Nanobody variants against a CENP-V/GFA domain-containing protein from Hypocreomycetidae

Target sequence: MNARCQCGSVSFKTPLPEPLALYICHCTECRKQTGSAFGTSAIFPHFKLPETENLSCYARPTASGQTLYCYFCRNCGTRLIHMTPSKNVLSVKGGCIEGLDWTKAIHIWTKSAMVPIPEGSEAHSERSSSVDLGQTQELLD

Starting nanobody, numbered sequentially along the chain: QLQLVESGGGLVQAGGSMRLSCAASRNIGYMLMGWHRQAPGKQRELVAKIDFDDTDYADSVKGRFTISRDNTKNTVYLQMNSLKVEDTAVYYCAAYDQAIDIDYWGQGTQVTVSS

Backbone model:
């Protein structure tokens, strides 16, 4: 799939013809990140990031003590990719990708939703504790 | 909600083999999948996990158990060989959606190994 920032200075193809999953996150951090009602994320396997001087990174700690790497266009500020090394997936911000099927989106953090959740959509009020399978945190924020 | 349904449990003689299946209601190919077990009076323990092609096993089952998946069927398997009485437990399928930090559990299937 084709992805680009608003100005076009960062442009790339996703490694798959469709995402592994599609999410709409209603948490307050996603609202701040986007300056909008929610964040959107298309999930892919790890892939080589675009080699361009126009791709900048904002790195921050998460509540779990991991580092979240937030890649954005230096020229226009468009957030493009979130990744953490401890996860085998990364997030491409959904608004940047052409041709996504948003009817497949899973809604998370709906307790903070500013807009109605579509009927029939899978929805989660908040995240669960992972007790036994491993722990990685906060990819989408 | 993602639903996980275990099947394939039952009674088996020691030294025998059994395959458990976990059918998922949607795509699980990107999730960290696992099998846990809980024997009577014991805490639930991780038996095997799979993350893409990376597998890991509890020491007590290494070389005897194999976790696998078929993403075209949204199904995870646990092949159990050389079964021991100590393997008697309820076996649970679990999924961890590592993108959103949400876990899902099946209701479990009983495995009983008789001597």
């Amino acid at each position: 799939m084709n992805a680009r920032c608003q100005c076009g200075s960062v442009s790339f193809k996703t490694p798959l013809p469709e995402p592994l999953a599609l999410y709409i996150c209603h948490c307050t951090e996603c609202r701040k990140q986007t300056g909008s009602a929610f964040g959107t994320s298309a999930i892919f396997p790890h892939f080589k990031l675009p080699e361009t001087e126009n791709l900048s990174c904002y790195a921050r700690p998460t509540a779990s003590g991991q580092t979240l790497y937030c890649y954005f266009c230096r020229n226009c500020g468009t957030r493009l990719i979130h990744m953490t090394p401890s996860k085998n997936v990364l997030s491409v911000k959904g608004g940047c990708i052409e041709g996504l099927d948003w009817t497949k989106a899973i809604h998370i953090w709906t307790k903070s939703a500013m807009v109605p959740i579509p009927e029939g959509s899978e929805a989660h009020s908040e995240r669960s504790s992972s007790v036994d399978l491993g722990q990685t945190q906060e990819l989408l924020d | 909600q993602l639903q996980l349904v275990e099947s394939g449990g039952g009674l088996v003689q020691a030294g025998g083999s059994m395959r458990l299946s976990c059918a998922a209601s949607r795509n699980i190919g990107y999730m960290l999948m696992g099998w846990h077990r809980q024997a009577p009076g014991k805490q639930r323990e991780l038996v095997a996990k799979i993350d893409f092609d990376d597998t890991d096993y509890a020491d007590s089952v290494k070389g005897r158990f194999t976790i696998s998946r078929d993403n075209t069927k949204n199904t995870v398997y646990l092949q159990m060989n050389s079964l021991k009485v100590e393997d008697t437990a309820v076996y649970y399928c679990a999924a961890y959606d590592q993108a959103i930090d949400i876990d899902y559990w099946g209701q479990g299937t009983q495995v009983t190994v008789s001597s």

All structures and outcomes here come from computation, and none has been measured experimentally.

1. Tyr30Thr + Ile102Val greatly underperforms the starting baseline in silico. Tyr30 in CDR1 rests on target Leu20 and Ala21 and hydrogen-bonds to target Tyr23, while Ile102 in CDR3 meets target His124 and Arg127. The shorter replacements may not reach these partners, but the candidate cannot be placed reliably on the target.

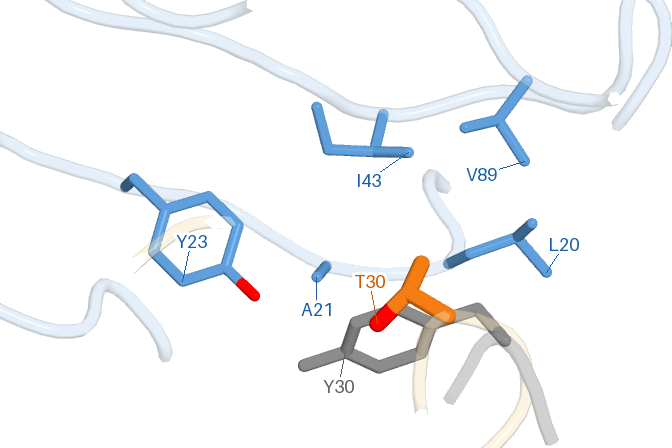
Tyr30Thr, with the old side chain gray, the new one orange, and target residues including Leu20, Ala21 and Tyr23 blue. Throughout, dashed lines are the polar contacts of just the one model drawn; a bond that most other predictions lack is treated as absent in the text.

2. Arg26Asn + Asp97Leu is predicted to destabilize the complex severely. In the baseline, CDR1 Arg26 touches target Ile106 and forms a salt bridge with target Glu122, and CDR3 Asp97 hydrogen-bonds to target Tyr23. No dependable binding mode emerges, possibly because asparagine lacks the charge and a leucine side chain cannot hydrogen-bond.

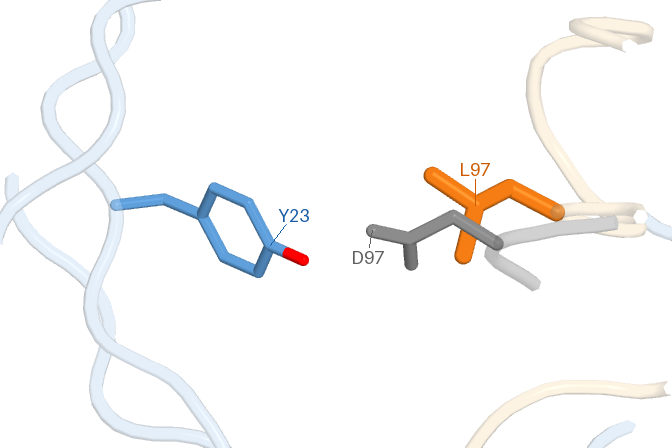
Asp97Leu beside target Tyr23, overlaid on the baseline pose.

3. With Arg26Asp + Tyr30Arg, predicted binding is sharply reduced. The new geometry is uncertain, but aspartate could repel target Glu122, and arginine would bring a charge to the nonpolar patch at target Leu20 and Ala21.

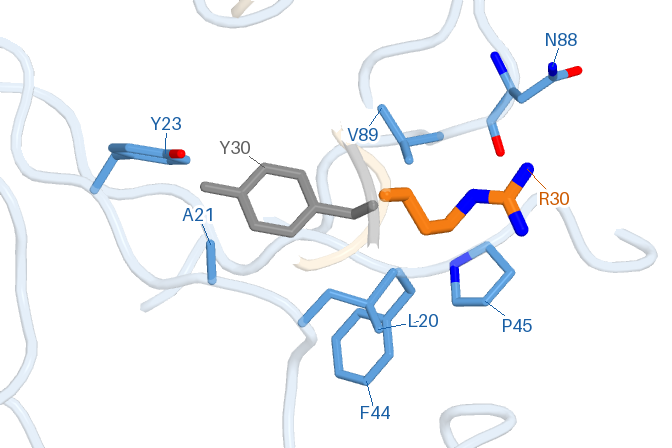
Tyr30Arg overlaid on the baseline pose, near target Leu20, Ala21 and Tyr23.

4. Phe52Trp + Ile100Arg underperforms by a wide margin in silico. Phe52 in CDR2 lies against target Asn88 and Val89, and Ile100 in CDR3 nestles among target Tyr23, Ile108 and Leu140. Extra bulk at the first site or a buried charge at the second could be responsible, though the model settles on no clear arrangement.

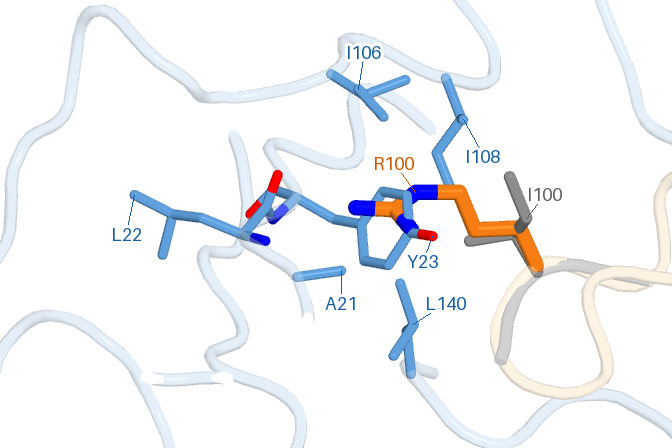
Ile100Arg overlaid on the baseline pose, among target Tyr23, Ile108 and Leu140.

5. Asp51Met + Asp101Thr reduces predicted binding. CDR2 Asp51 hydrogen-bonds to target Asn88, while CDR3 Asp101 pairs with the charge of target Lys87 and makes a backbone hydrogen bond to target Ser128. Removing both carboxylates plausibly weakens this polar network, but the new contacts cannot be assigned with confidence.

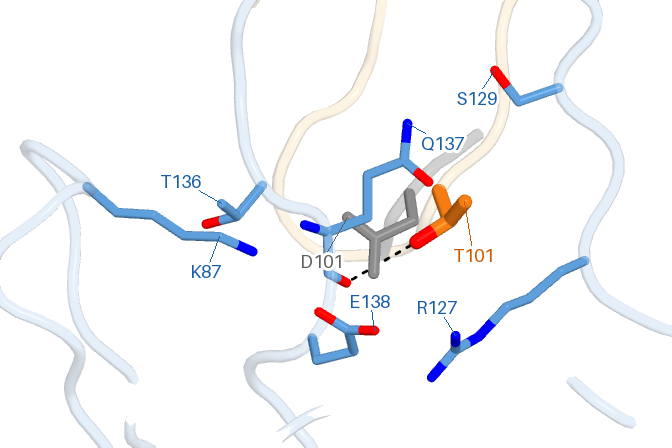
Asp101Thr with target Lys87, Arg127 and Gln137.

6. Gln98His + Asp101Asn is predicted to destabilize the complex. Gln98 in CDR3 hydrogen-bonds to the backbone of target Asn88 and leans on target Val89. Histidine may not reproduce that fit, and asparagine keeps the shape of Asp101 without its charge attraction to target Lys87. The pose is too uncertain to confirm either idea.

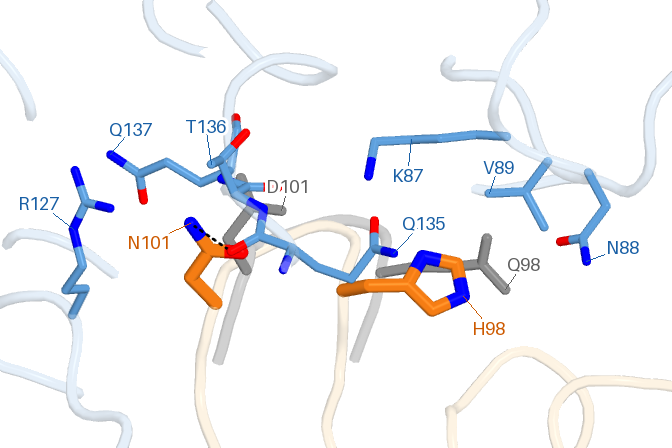
Gln98His + Asp101Asn with target Lys87, Asn88 and Val89.

7. Tyr30Phe + Tyr104Ile outperforms the baseline in silico and replaces it. Phe30 still covers target Leu20 and Ala21 but has no hydroxyl for target Tyr23. In CDR3, Ile104 gives up the hydrogen bonds to target Glu122 and His124 and finds no lasting partner. Binder Asn27 also loses its bond to the target Leu20 backbone. These losses do not explain the gain.

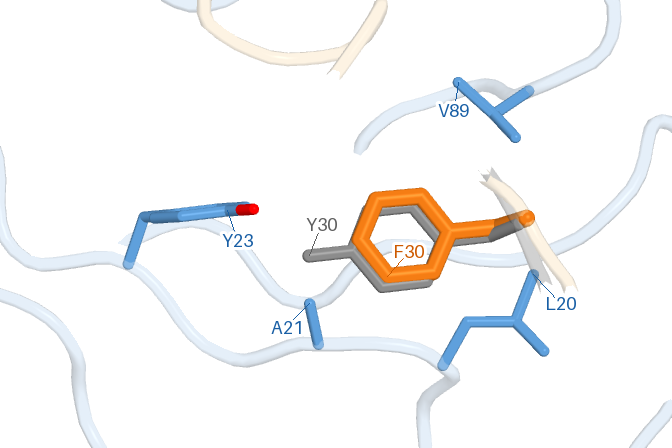
Tyr30Phe with target Leu20, Ala21, Tyr23 and Val89.

8. For Phe52Glu + Tyr96Asn, predicted binding is greatly reduced relative to the new baseline. Tyr96 in CDR3 only grazes target Lys87, whereas Phe52 sits against target Asn88 and Val89. Glutamate probably suits that partly nonpolar surface poorly, although losing the Tyr96 ring might also unsettle the loop. No trustworthy pose is found.

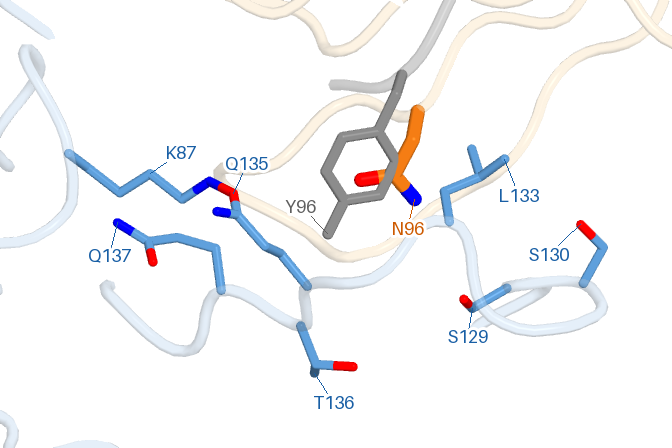
Tyr96Asn with target Lys87, Ser129 and Leu133.

9. Leu32Phe + Ala99Leu is predicted to destabilize the complex strongly. CDR1 Leu32 has no persistent target contact in this baseline, but CDR3 Ala99 fits against target Tyr23 and Ile43. A leucine may overfill the space that a methyl group occupies, though the candidate's placement is unresolved.

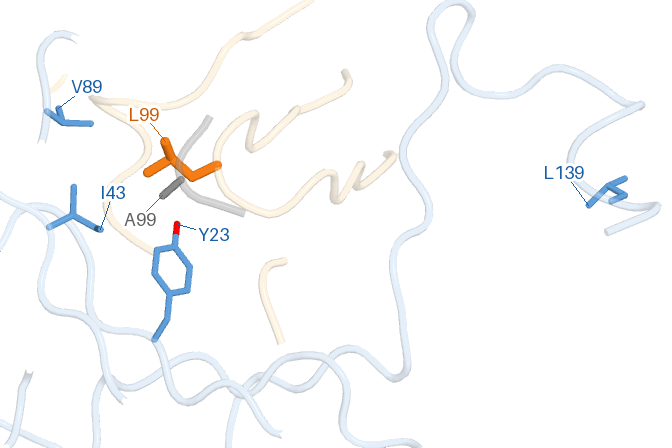
Ala99Leu with target Tyr23, Ile43, Val89 and Leu139.

10. Phe30Leu + Asp103Gly underperforms in silico. Leu30 retains target Leu20 and Ala21 and adds target Ile43. In CDR3, the Asp103 hydrogen bond to the target Ser130 backbone gives way to bonds from the glycine backbone to target Ser128 and Ser129. Other contacts appear, but binder Gln98 loses its bond to target Asn88, and a more flexible loop may offset the gains.

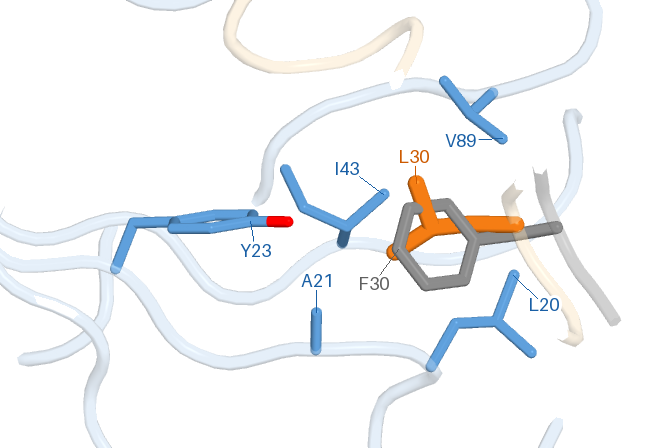
Phe30Leu with target Leu20, Ala21 and Ile43.

11. Phe30Ala + Leu32Ile improves predicted binding, and both mutations join the baseline. Ala30 reaches only target Leu20, and position 32 has no stable partner before or after. Binder Phe52, however, picks up target Leu20 and Pro45. The smaller residue at 30 may let CDR2 settle closer, but the two mutations cannot be credited separately.

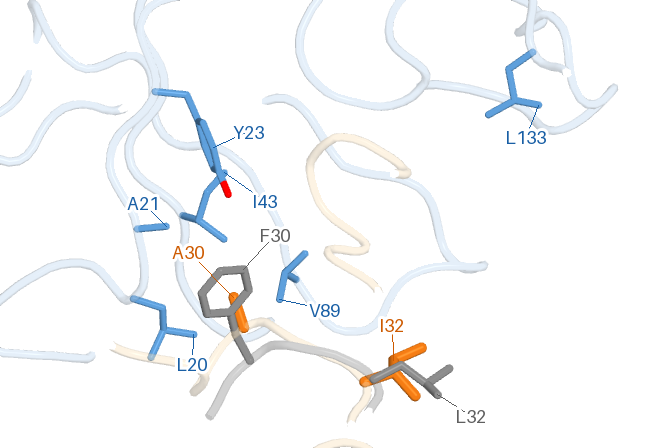
Phe30Ala + Leu32Ile with target Leu20, Ala21 and Leu133.

12. Asn27Leu + Ala30Leu underperforms heavily in silico. CDR1 Asn27 just brushes target Leu20, and Leu27 makes no sustained contact, while Leu30 regains target Ala21. The contacts do not account for so large a drop, although asparagine may help shape the loop.

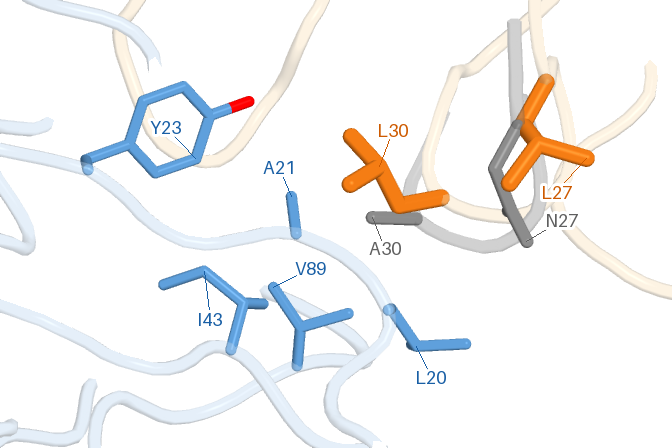
Asn27Leu + Ala30Leu with target Leu20, Ala21 and Tyr23.

13. Ala30Tyr + Ile102Thr is predicted to stabilize the complex and becomes the baseline. Tyr30 again covers target Leu20 and Ala21 and hydrogen-bonds to target Tyr23, and binder Asn27 recovers its bond to the target Leu20 backbone. Where Ile102 presses on target Arg127, Thr102 only skims that residue and the neighboring serines. The restored CDR1 bonds may help, as may a polar threonine in polar surroundings.

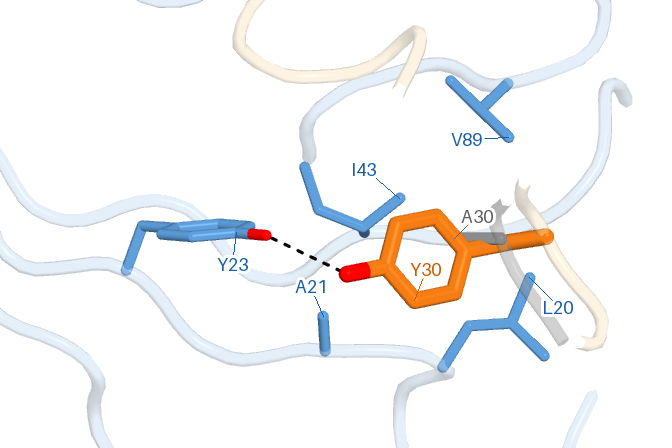
Ala30Tyr with target Leu20, Ala21 and Tyr23.

14. With Tyr30Phe + Tyr96Phe, predicted binding is greatly reduced. Position 30 loses its hydrogen bond to target Tyr23, and position 96 its faint touch on target Val131. Bonds from binder Asn27 to target Leu20 and from binder Ile100 to target Arg127 also disappear. Since Tyr30Phe is part of the gain in candidate 7, the cost probably involves Tyr96Phe or the changed background.

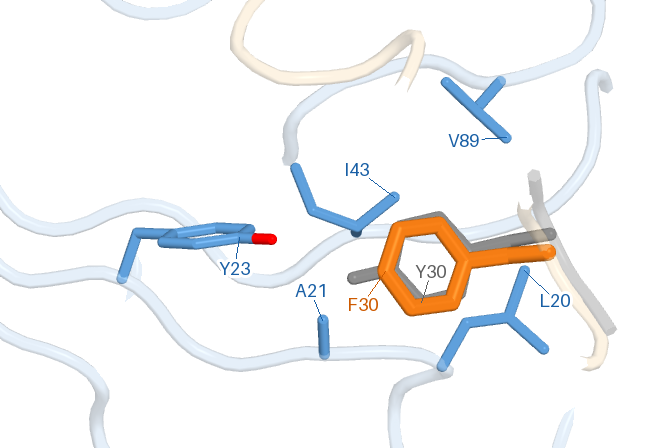
Tyr30Phe with target Leu20, Ala21, Tyr23 and Ile43.

15. Tyr30Phe + Asp97Val is predicted to destabilize the complex substantially. Both original side chains hydrogen-bond to target Tyr23, and neither replacement can. That could leave the target's hydroxyl buried without a partner, though there is no reliable pose to check.

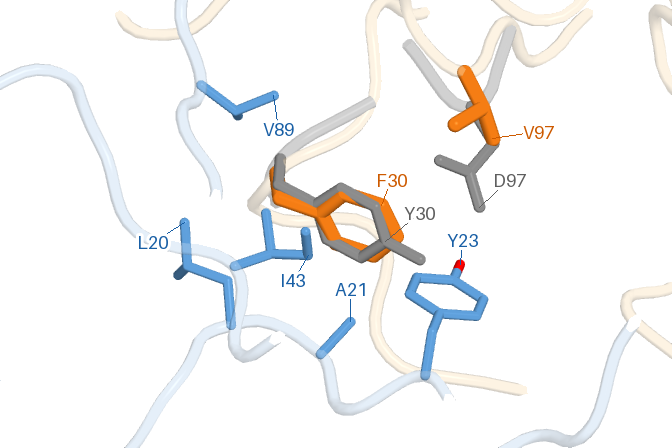
Tyr30Phe + Asp97Val overlaid on the baseline pose, near target Leu20, Ala21 and Tyr23.

16. Tyr30Ile + Asp51Gln underperforms the baseline in silico. Ile30 contacts target Leu20, Ala21 and Ile43 but cannot bond to target Tyr23, while Gln51 keeps a hydrogen bond to target Asn88. Binder Asn27 loses its bond to target Leu20, and binder Phe52 slips off target Val89. These losses seem to outweigh a new bond from binder Gln98 to target Asn88.

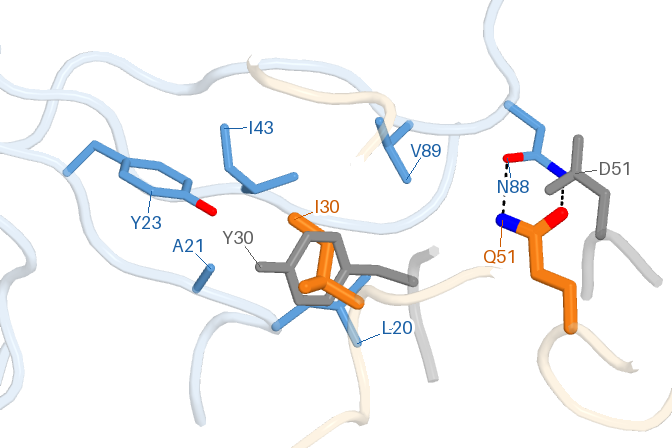
Tyr30Ile + Asp51Gln with target Leu20, Tyr23, Ile43 and Asn88.

The best design overall is candidate 13, which differs from the start by Leu32Ile + Ile102Thr + Tyr104Ile, with position 30 back at tyrosine. It far outperforms the start in silico, and its interface is predicted with moderate confidence.

Final sequence: QLQLVESGGGLVQAGGSMRLSCAASRNIGYMIMGWHRQAPGKQRELVAKIDFDDTDYADSVKGRFTISRDNTKNTVYLQMNSLKVEDTAVYYCAAYDQAIDTDIWGQGTQVTVSS

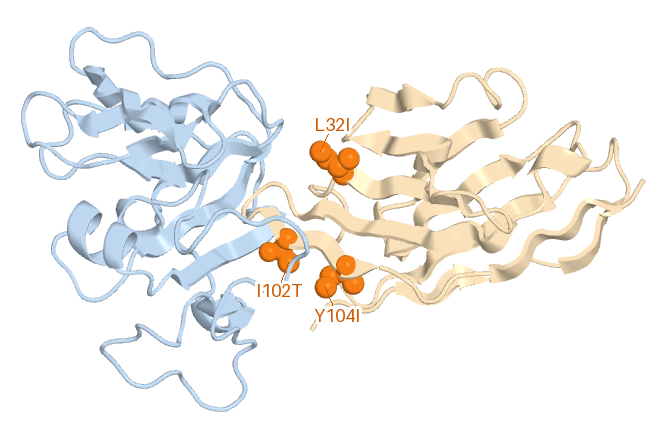
The final complex, with the target pale blue, the binder pale orange, and the Leu32Ile, Ile102Thr and Tyr104Ile side chains as orange spheres.

The predictions favor a binder with a compact hydrophobic center ringed by polar contacts, although paired mutations make each single-position preference an inference. The center uses a small Ala99 against target Ile43, a nonpolar Ile100 among target Tyr23, Ile108 and Leu140, and an aromatic Phe52 over target Leu20 and Val89.

Around it, the models favor a positive Arg26 for target Glu122 and a negative Asp101 for target Lys87. Hydrogen bonds run from binder Asn27 to target Leu20, Asp97 to target Tyr23, Asp51 and Gln98 to target Asn88, and Asp103 to target Ser129 and Ser130. At binder position 30, tyrosine offers both packing and a hydrogen bond, though phenylalanine and alanine also appear in improved candidates. Binder Ile32, Thr102 and Ile104 accompany predicted gains despite little direct contact.

The predictions argue against adding charge at binder positions 30, 52 or 100, enlarging 52 or 99, replacing Tyr96, or stripping the polar and charged groups from 26, 27, 97, 101 and 103.